A nanobody against a halobacterial DUF3006 protein

A phenylalanine on a helix is the only aromatic residue in this binding site, set among arginines and next to an acidic patch of strands and loops. The target is a DUF3006 domain-containing protein from Halobacteria, possibly just one domain of it, and the binder is a nanobody.

Target sequence: MSDGTYTATVDRIEEGIAVCLLESEGEVIDERRLDAGELPDDCGEGTVLEIELRNDEVVALTPDRGESERRRERAQSRFDRLSRRPDEER

Starting nanobody: QVQLQESGGGLVEAGGSLRLSCLGSGLTLSSIPMGWFRQAPGKEREFVASIRPGDGATNYADSVKGRFTISRDNAKNTVYLQMSSLKPEDTAVYYCAGVTFLNIPVWGQGTQVTVSS

Predicted starting complex, target first:
């Protein structure tokens, strides 16, 4: 992977391993498996991190709490619209 | 690859019970909003029940409240709908659905529930 900062989502945490999906332009392009203890304290499943790569290695993890909240709210809003009657606003 | 697969539908007499299952593949159901919907022939799809990510708060349509229970087994990556006191009006195809962390709706194929009088 090229050096740089990437958006990642914590997809799941299993047996102390966090699987983080790296994203580019709205698509998942790679993944990293991290010790869950290396995650910031409030970064569980479904949260967003900024991951800095240098020489194909993770050198920094920064929580993106604003984007995590925005994605959660957006997903909930879209889910709520799945149950809307046809005459309700989008 | 992301998929939802329902099972557990069938024919049951009024007053009976069924449990539907929704198995997730390629996504973690506990981290996204999940729910059940149903559609009877010639009618619009309607909301049945939902379970929120994280705290697991549930919500139900008035027509099923007190009779249906949505739950989630995180170890099995499965969402359930326990249906009891079934009525002929509950006859429908039941779908599970959720919205991923990339804001993409995912629907199962549906499972038929038929309640006879």
């Amino acid at each position: 992977m090229s050096d740089g900062t990437y958006t990642a989502t914590v997809d799941r945490i299993e047996e102390g391993i966090a699987v983080c999906l790296l994203e580019s332009e709205g698509e998942v392009i790679d993944e990293r498996r991290l010790d869950a203890g290396e995650l910031p304290d409030d970064c569980g499943e479904g949260t967003v991190l900024e991951i800095e790569l240098r020489n194909d290695e993770v050198v920094a993890l920064t929580p993106d709490r604003g984007e995590s909240e925005r994605r959660r709210e957006r997903a909930q809003s879209r889910f709520d619209r799945l149950s809307r009657r046809p005459d309700e606003e989008r | 690859q992301v998929q939802l697969q329902e099972s557990g539908g069938g024919l049951v007499e009024a007053g009976g019970s069924l449990r539907l299952s929704c198995l997730g593949s390629g996504l973690t159901l506990s981290s996204i909003p999940m729910g059940w919907f149903r559609q009877a022939p010639g009618k619009e799809r309607e909301f049945v029940a939902s379970i929120r990510p994280g705290d697991g708060a549930t919500n139900y349509a008035d027509s099923v409240k007190g009779r249906f229970t949505i739950s989630r087994d995180n170890a099995k990556n499965t969402v359930y709908l326990q249906m009891s006191s079934l009525k002929p009006e509950d006859t429908a195809v039941y779908y599970c659905a959720g919205v991923t962390f990339l804001n993409i709706p995912v629907w199962g194929q549906g499972t038929q529930v038929t309640v006879s009088s």

All structures and outcomes here are computed, so every change in binding is a prediction rather than a measurement. Numbering runs sequentially along each chain and follows no antibody scheme. Each trial alters the best design so far, called the parent.

At the start, the binder's P33, F37, S50 and V99 surround that phenylalanine, the target's F79. Further along the helix, the nanobody framework meets the target's L82, S83 and P86, while CDR1 reaches the target's D11 and E45.

What does V99A in CDR3 do? The variant is far less likely to bind, by the model. Valine fits against the target's A75, R78 and F79, whereas with alanine no reliable complex is predicted. Removing two methyl groups probably leaves a gap at the centre of the interface.

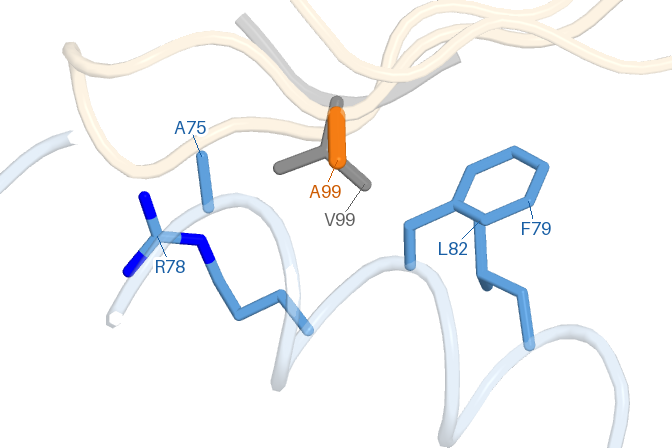
V99A beside the target's A75, R78, F79 and L82, with the old side chain gray, the new one orange and target residues blue. These views use one predicted model apiece and draw its polar contacts as dashes; some don't hold up in repeat predictions, and the text doesn't count them.

How does G35P in CDR1 fare together with P105V in CDR3? The pair underperforms badly in silico. In the parent, G35 grazes the target's F79 and P105 rests on its R78, but the variant cannot be placed with confidence. A proline at 35 could distort the backbone, although this trial cannot separate the changes.

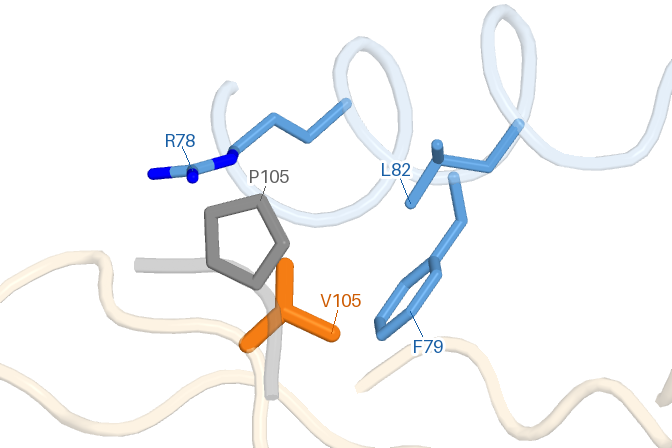
P105V near the target's R78, F79 and L82.

What happens with V99D? By the model, binding becomes much less likely. The valine's fit against the target's A75, R78 and F79 gives way to an uncertain pose. Despite the arginines nearby, a carboxylate is probably too costly to bury against alanine and phenylalanine.

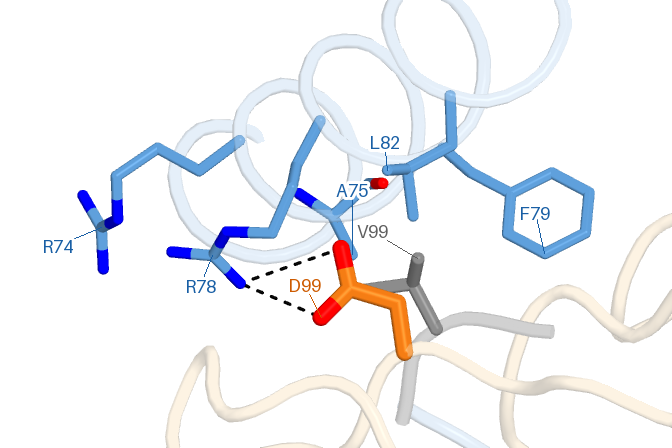
V99D with the target's R74, A75, R78, F79 and L82.

What comes of S31T in CDR1 with L102K in CDR3? The variant performs about like the parent in silico, and neither change is kept. Threonine lies against the target's E45 as serine does. Leucine only brushes the target's E23, G26, V28 and R71, and lysine brushes V28 alone, finding no acidic partner.

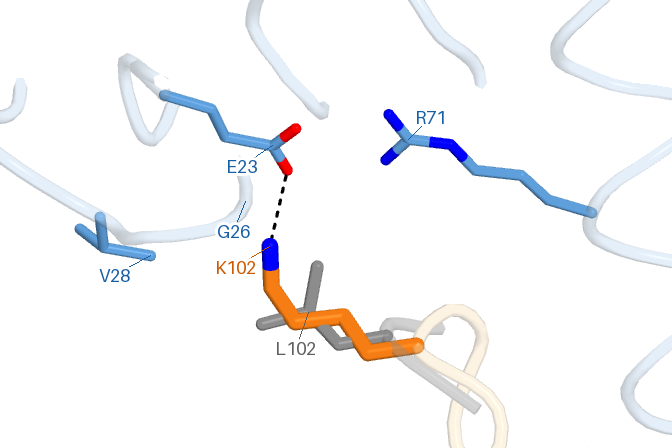
L102K near the target's E23, G26, V28 and R71.

How do S50Y in CDR2 and N103E in CDR3 perform? Together they underperform in silico. Tyrosine keeps serine's contact with the target's F79 and adds a hydrogen bond to Q76. Glutamate forms a salt bridge with the target's R74, but the contact and backbone hydrogen bond that N103 makes with R78 disappear. That loss may outweigh the new bonds, though either change could be responsible.

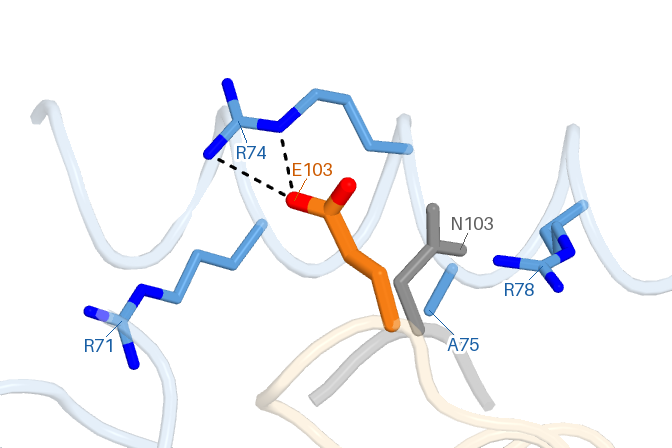
N103E among the target's R71, R74, A75 and R78.

What is the effect of P105T? The model finds binding about as likely as before, so proline stays. Threonine hydrogen-bonds to the target's R78 where proline simply leans on it, and the binder's F37 loses touch with the target's S83. The exchange appears to be an even one.

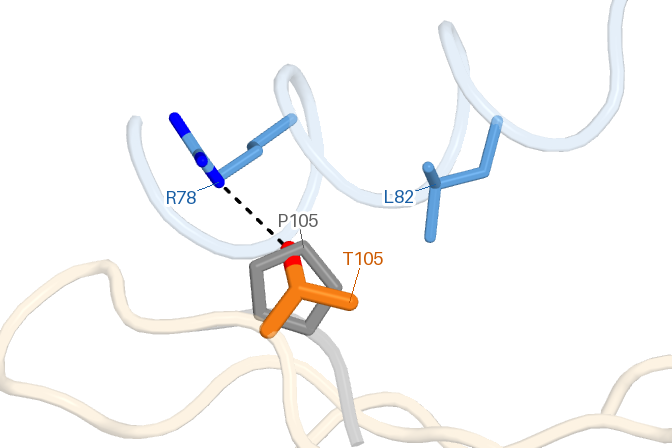
P105T beside the target's R78 and L82.

How does the design respond to P53N in CDR2 with I104M in CDR3? It holds level in silico, and the parent is retained. Asparagine settles against the target's R72, which proline only skims along with Q76. Neither isoleucine nor methionine at 104 makes a lasting contact, so little changes at the interface.

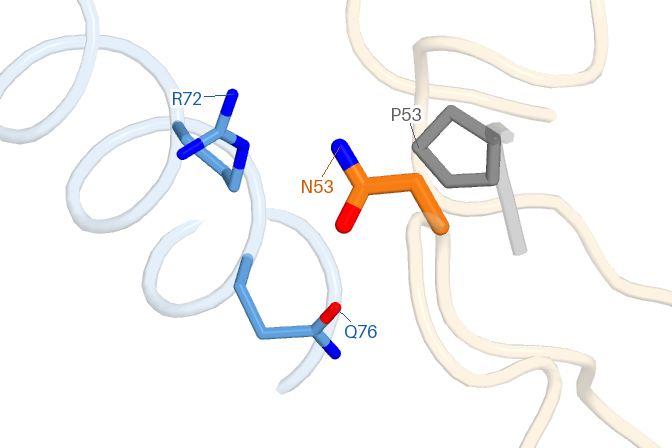
P53N near the target's R72 and Q76.

What follows from P33L in CDR1 and T100L in CDR3? The model makes this variant far less likely to bind. P33 nestles against the target's A75, Q76 and F79, and T100 lightly touches A75, but with both leucines no dependable pose emerges. Crowding against the helix is a plausible cause, and it could come from either.

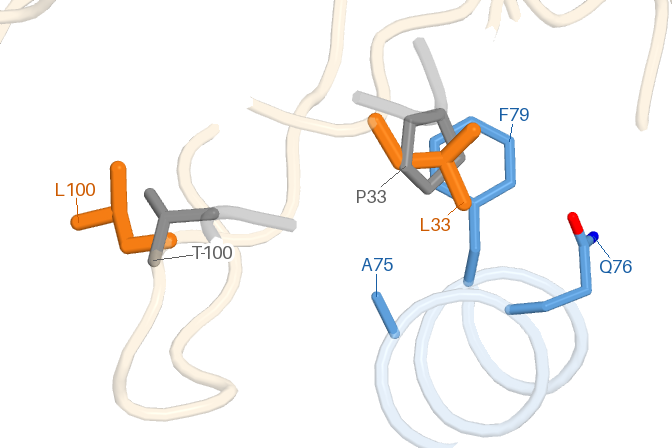
P33L and T100L with the target's A75, Q76 and F79.

What does P105F do? In silico it roughly ties with the parent and is set aside. The ring extends proline's contact with the target's R78 to L82, E89 and R90. The framework's F37 and R45 gain contact with the target's P86, while the binder's E44 leaves P86 and approaches the like-charged D87. A wider footprint brings no predicted gain here.

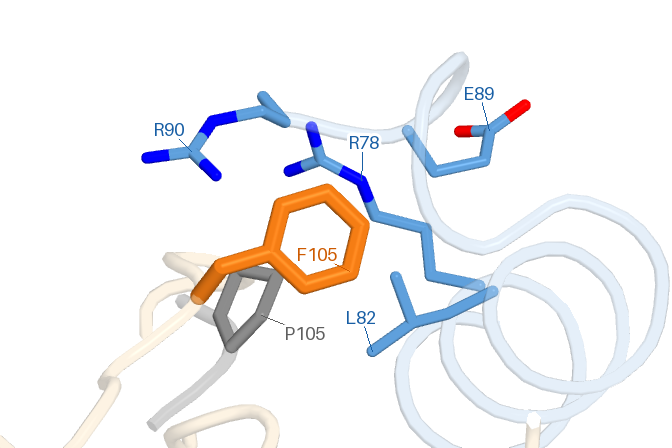
P105F against the target's R78, L82, E89 and R90.

How do F101H and I104R, both in CDR3, fare? This variant outperforms the parent in silico, and both changes are carried forward. Phenylalanine only grazes the target's T9, R71 and R74, whereas histidine sits against D11 and G46. Arginine lightly reaches the target's G26 and R78, where isoleucine has no steady partner. Polar side chains plausibly suit this acidic region, though the credit cannot be divided. The framework shifts as it does with P105F, so that shift alone is unlikely to explain the gain.

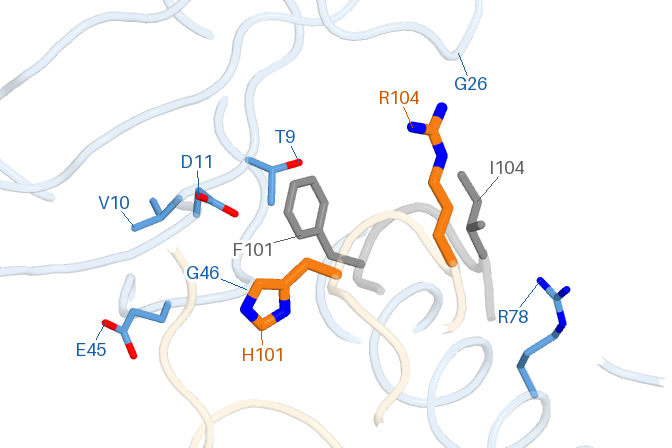
F101H and I104R with target residues including T9, D11, G26, G46 and R78.

What comes of L27Y in CDR1 with P53L in CDR2? Binding is neither more nor less likely, by the model, and the parent stands. Tyrosine just reaches the target's D11, where leucine has no regular contact. L53 lies against the target's R72 and makes a backbone hydrogen bond to Q76, which proline merely brushes. Lost packing between the binder's T28 and the target's E45 may offset this.

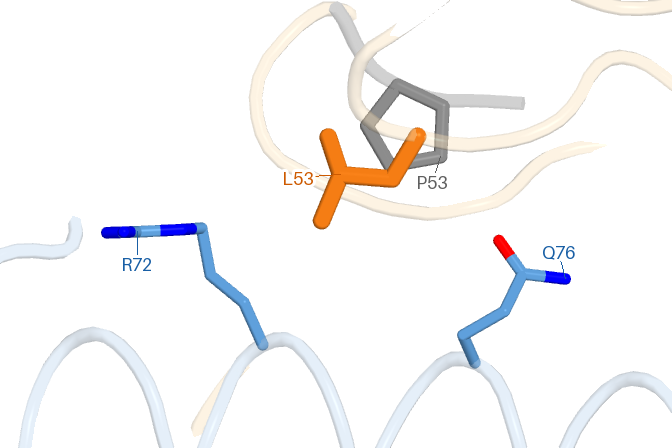
P53L near the target's R72 and Q76, with the old binder laid onto the new pose.

What happens when T28G in CDR1 accompanies R52K in CDR2? The design is more likely to bind, by the model, and becomes the parent. In the outgoing parent, T28 hydrogen-bonds to the target's E45. Glycine instead bonds through its backbone to the target's D11, and the binder's S30 takes over E45. K52 meets the target's Q76 as arginine does, and the binder's L102 gains contact with G26 and E27. Glycine may let CDR1 settle more comfortably, but its share is not isolated.

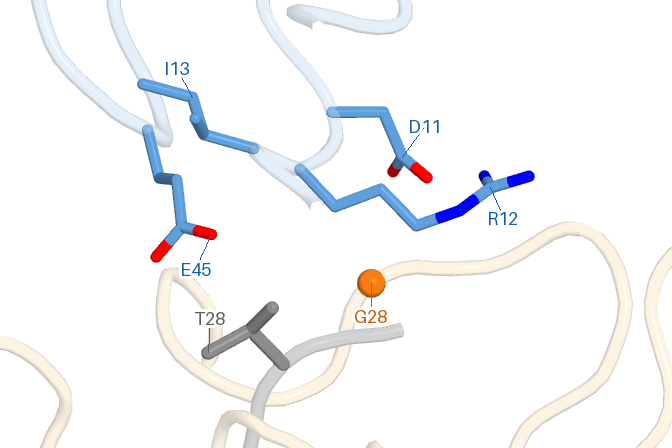
T28G with the target's D11, R12, I13 and E45.

How does L102H perform alongside R104Y? The pair underperforms by a wide margin in silico. In this parent, L102 lies across the target's E23, G26 and E27, while R104 forms a salt bridge with E27 and a hydrogen bond to the G26 backbone. Histidine bonds to E23 but gives up G26 and E27, and tyrosine makes no stable contact. CDR3 seems to lose much of its hold on the acidic patch.

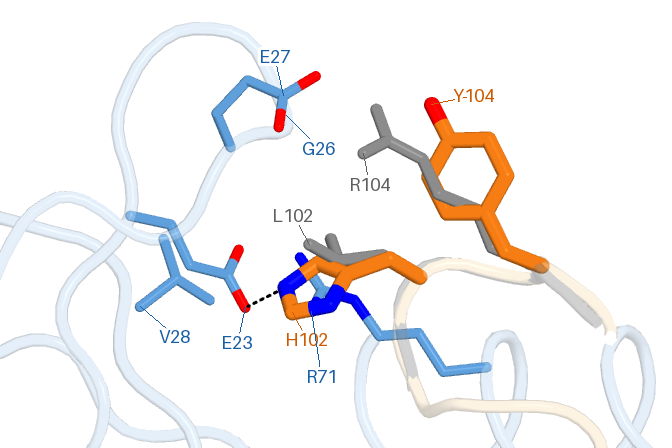
L102H and R104Y near the target's E23, G26, E27, V28 and R71.

What is the effect of G28D? Binding is far less likely, by the model. The backbone hydrogen bond at 28 moves from the target's D11 to E45, the binder's S30 and S31 both lose E45, and R104 loses its bond to the target's G26. A negative side chain near two target carboxylates probably pushes the loop out of place.

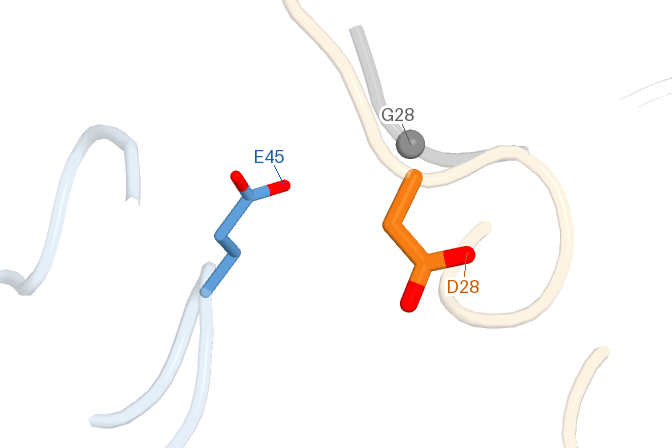
G28D beside the target's E45, with the old binder laid onto the new pose.

How does the design respond to L27N with V99M? It heavily underperforms the parent in silico. Asparagine skims the target's D11 and R12 as leucine does, along with E14, and methionine keeps valine's partners A75, R78 and F79. However, the binder's G28 and S30 lose their hydrogen bonds, although S31 gains one to the target's E45, and P33 loses the target's A75. A longer side chain at 99 might wedge the partners apart, or N27 might unsettle CDR1.

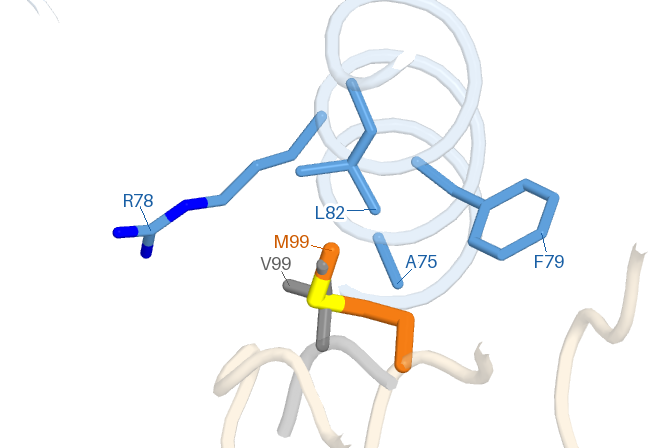
V99M against the target's A75, R78, F79 and L82.

What does R104I do? Returning to isoleucine makes the design less likely to bind, by the model. The salt bridge to the target's E27 and the hydrogen bond to its G26 backbone vanish, with nothing in their place. This single change shows that the arginine contributes in this parent, probably through those bonds.

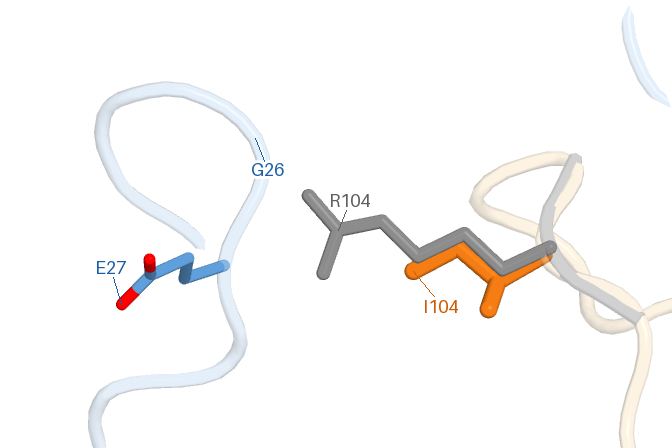
R104I near the target's G26 and E27.

What follows from G28P with V99I? In silico the variant underperforms severely. Proline touches the target's R12 and E45 but loses glycine's bond to D11, consistent with its lack of a backbone NH. The binder's S30 and S31 let go of E45, and L102 of the target's E23. Isoleucine keeps valine's contacts with A75, R78 and F79, so the disturbed CDR1 is the more visible suspect, though I99 is not cleared.

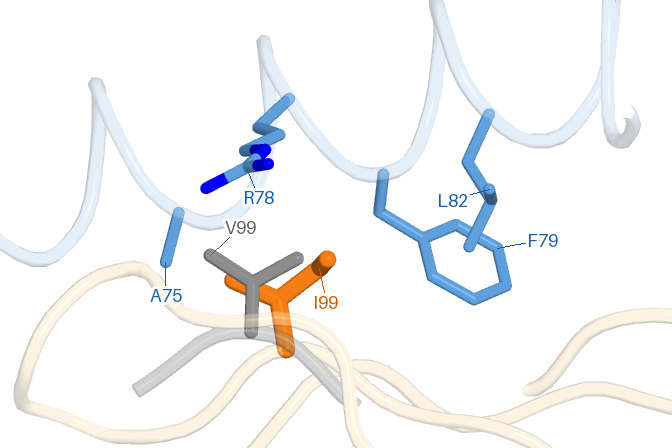
V99I against the target's A75, R78, F79 and L82.

How does P105V fare by itself? It outperforms the parent in silico and is kept. Valine retains proline's contact with the target's R78 and adds L82 and R90, so a compact hydrophobic side chain seems to suit this spot. Phenylalanine reaches these residues too, without benefit in an earlier parent, so contacts alone do not explain the gain. The result also casts suspicion on G35P in the earlier pairing, although the parent differs.

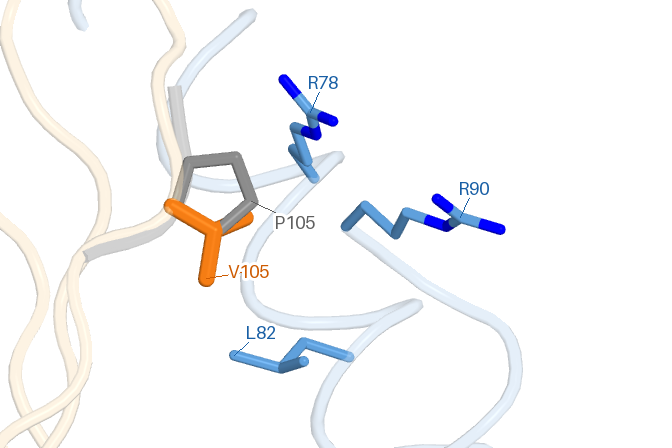
P105V with the target's R78, L82 and R90.

The best design overall carries T28G, R52K, F101H, I104R and P105V. By the model, it is far more likely to bind than the starting nanobody, and its interface is predicted with confidence.

Final nanobody: QVQLQESGGGLVEAGGSLRLSCLGSGLGLSSIPMGWFRQAPGKEREFVASIKPGDGATNYADSVKGRFTISRDNAKNTVYLQMSSLKPEDTAVYYCAGVTHLNRVVWGQGTQVTVSS

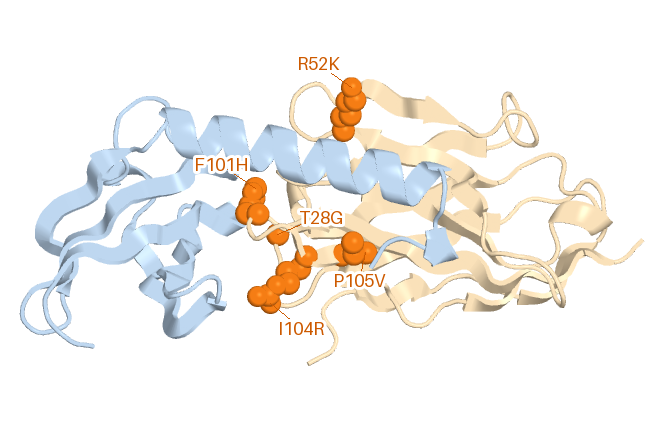
The whole final complex, with the target pale blue, the binder pale orange and side chains that differ from the start as orange spheres.

The predictions favor a snug, largely nonpolar fit along the target's helix from A75 to L82. Valine at binder position 99 is central, with P33 and the framework's F37 around the target's F79, W107 on L82 and a compact hydrophobic residue at 105. Alanine and aspartate at 99 fare very badly. Larger residues at 99 or 33, and proline at 35, appear only in poorly performing pairs and deserve caution.

On the target's acidic side, the predictions favor arginine at binder position 104 for E27 and the G26 backbone, supported by H101 and L102, while N103 holds the helix at R78. In CDR1 they favor glycine at 28, bonding to the target's D11 while S30 engages E45. Changes to avoid are an acid at 28, probably proline there too, and a side chain at 104 that cannot pair with E27. Extra contacts at the edges, such as those from position 53, bring no predicted advantage in the combinations tried.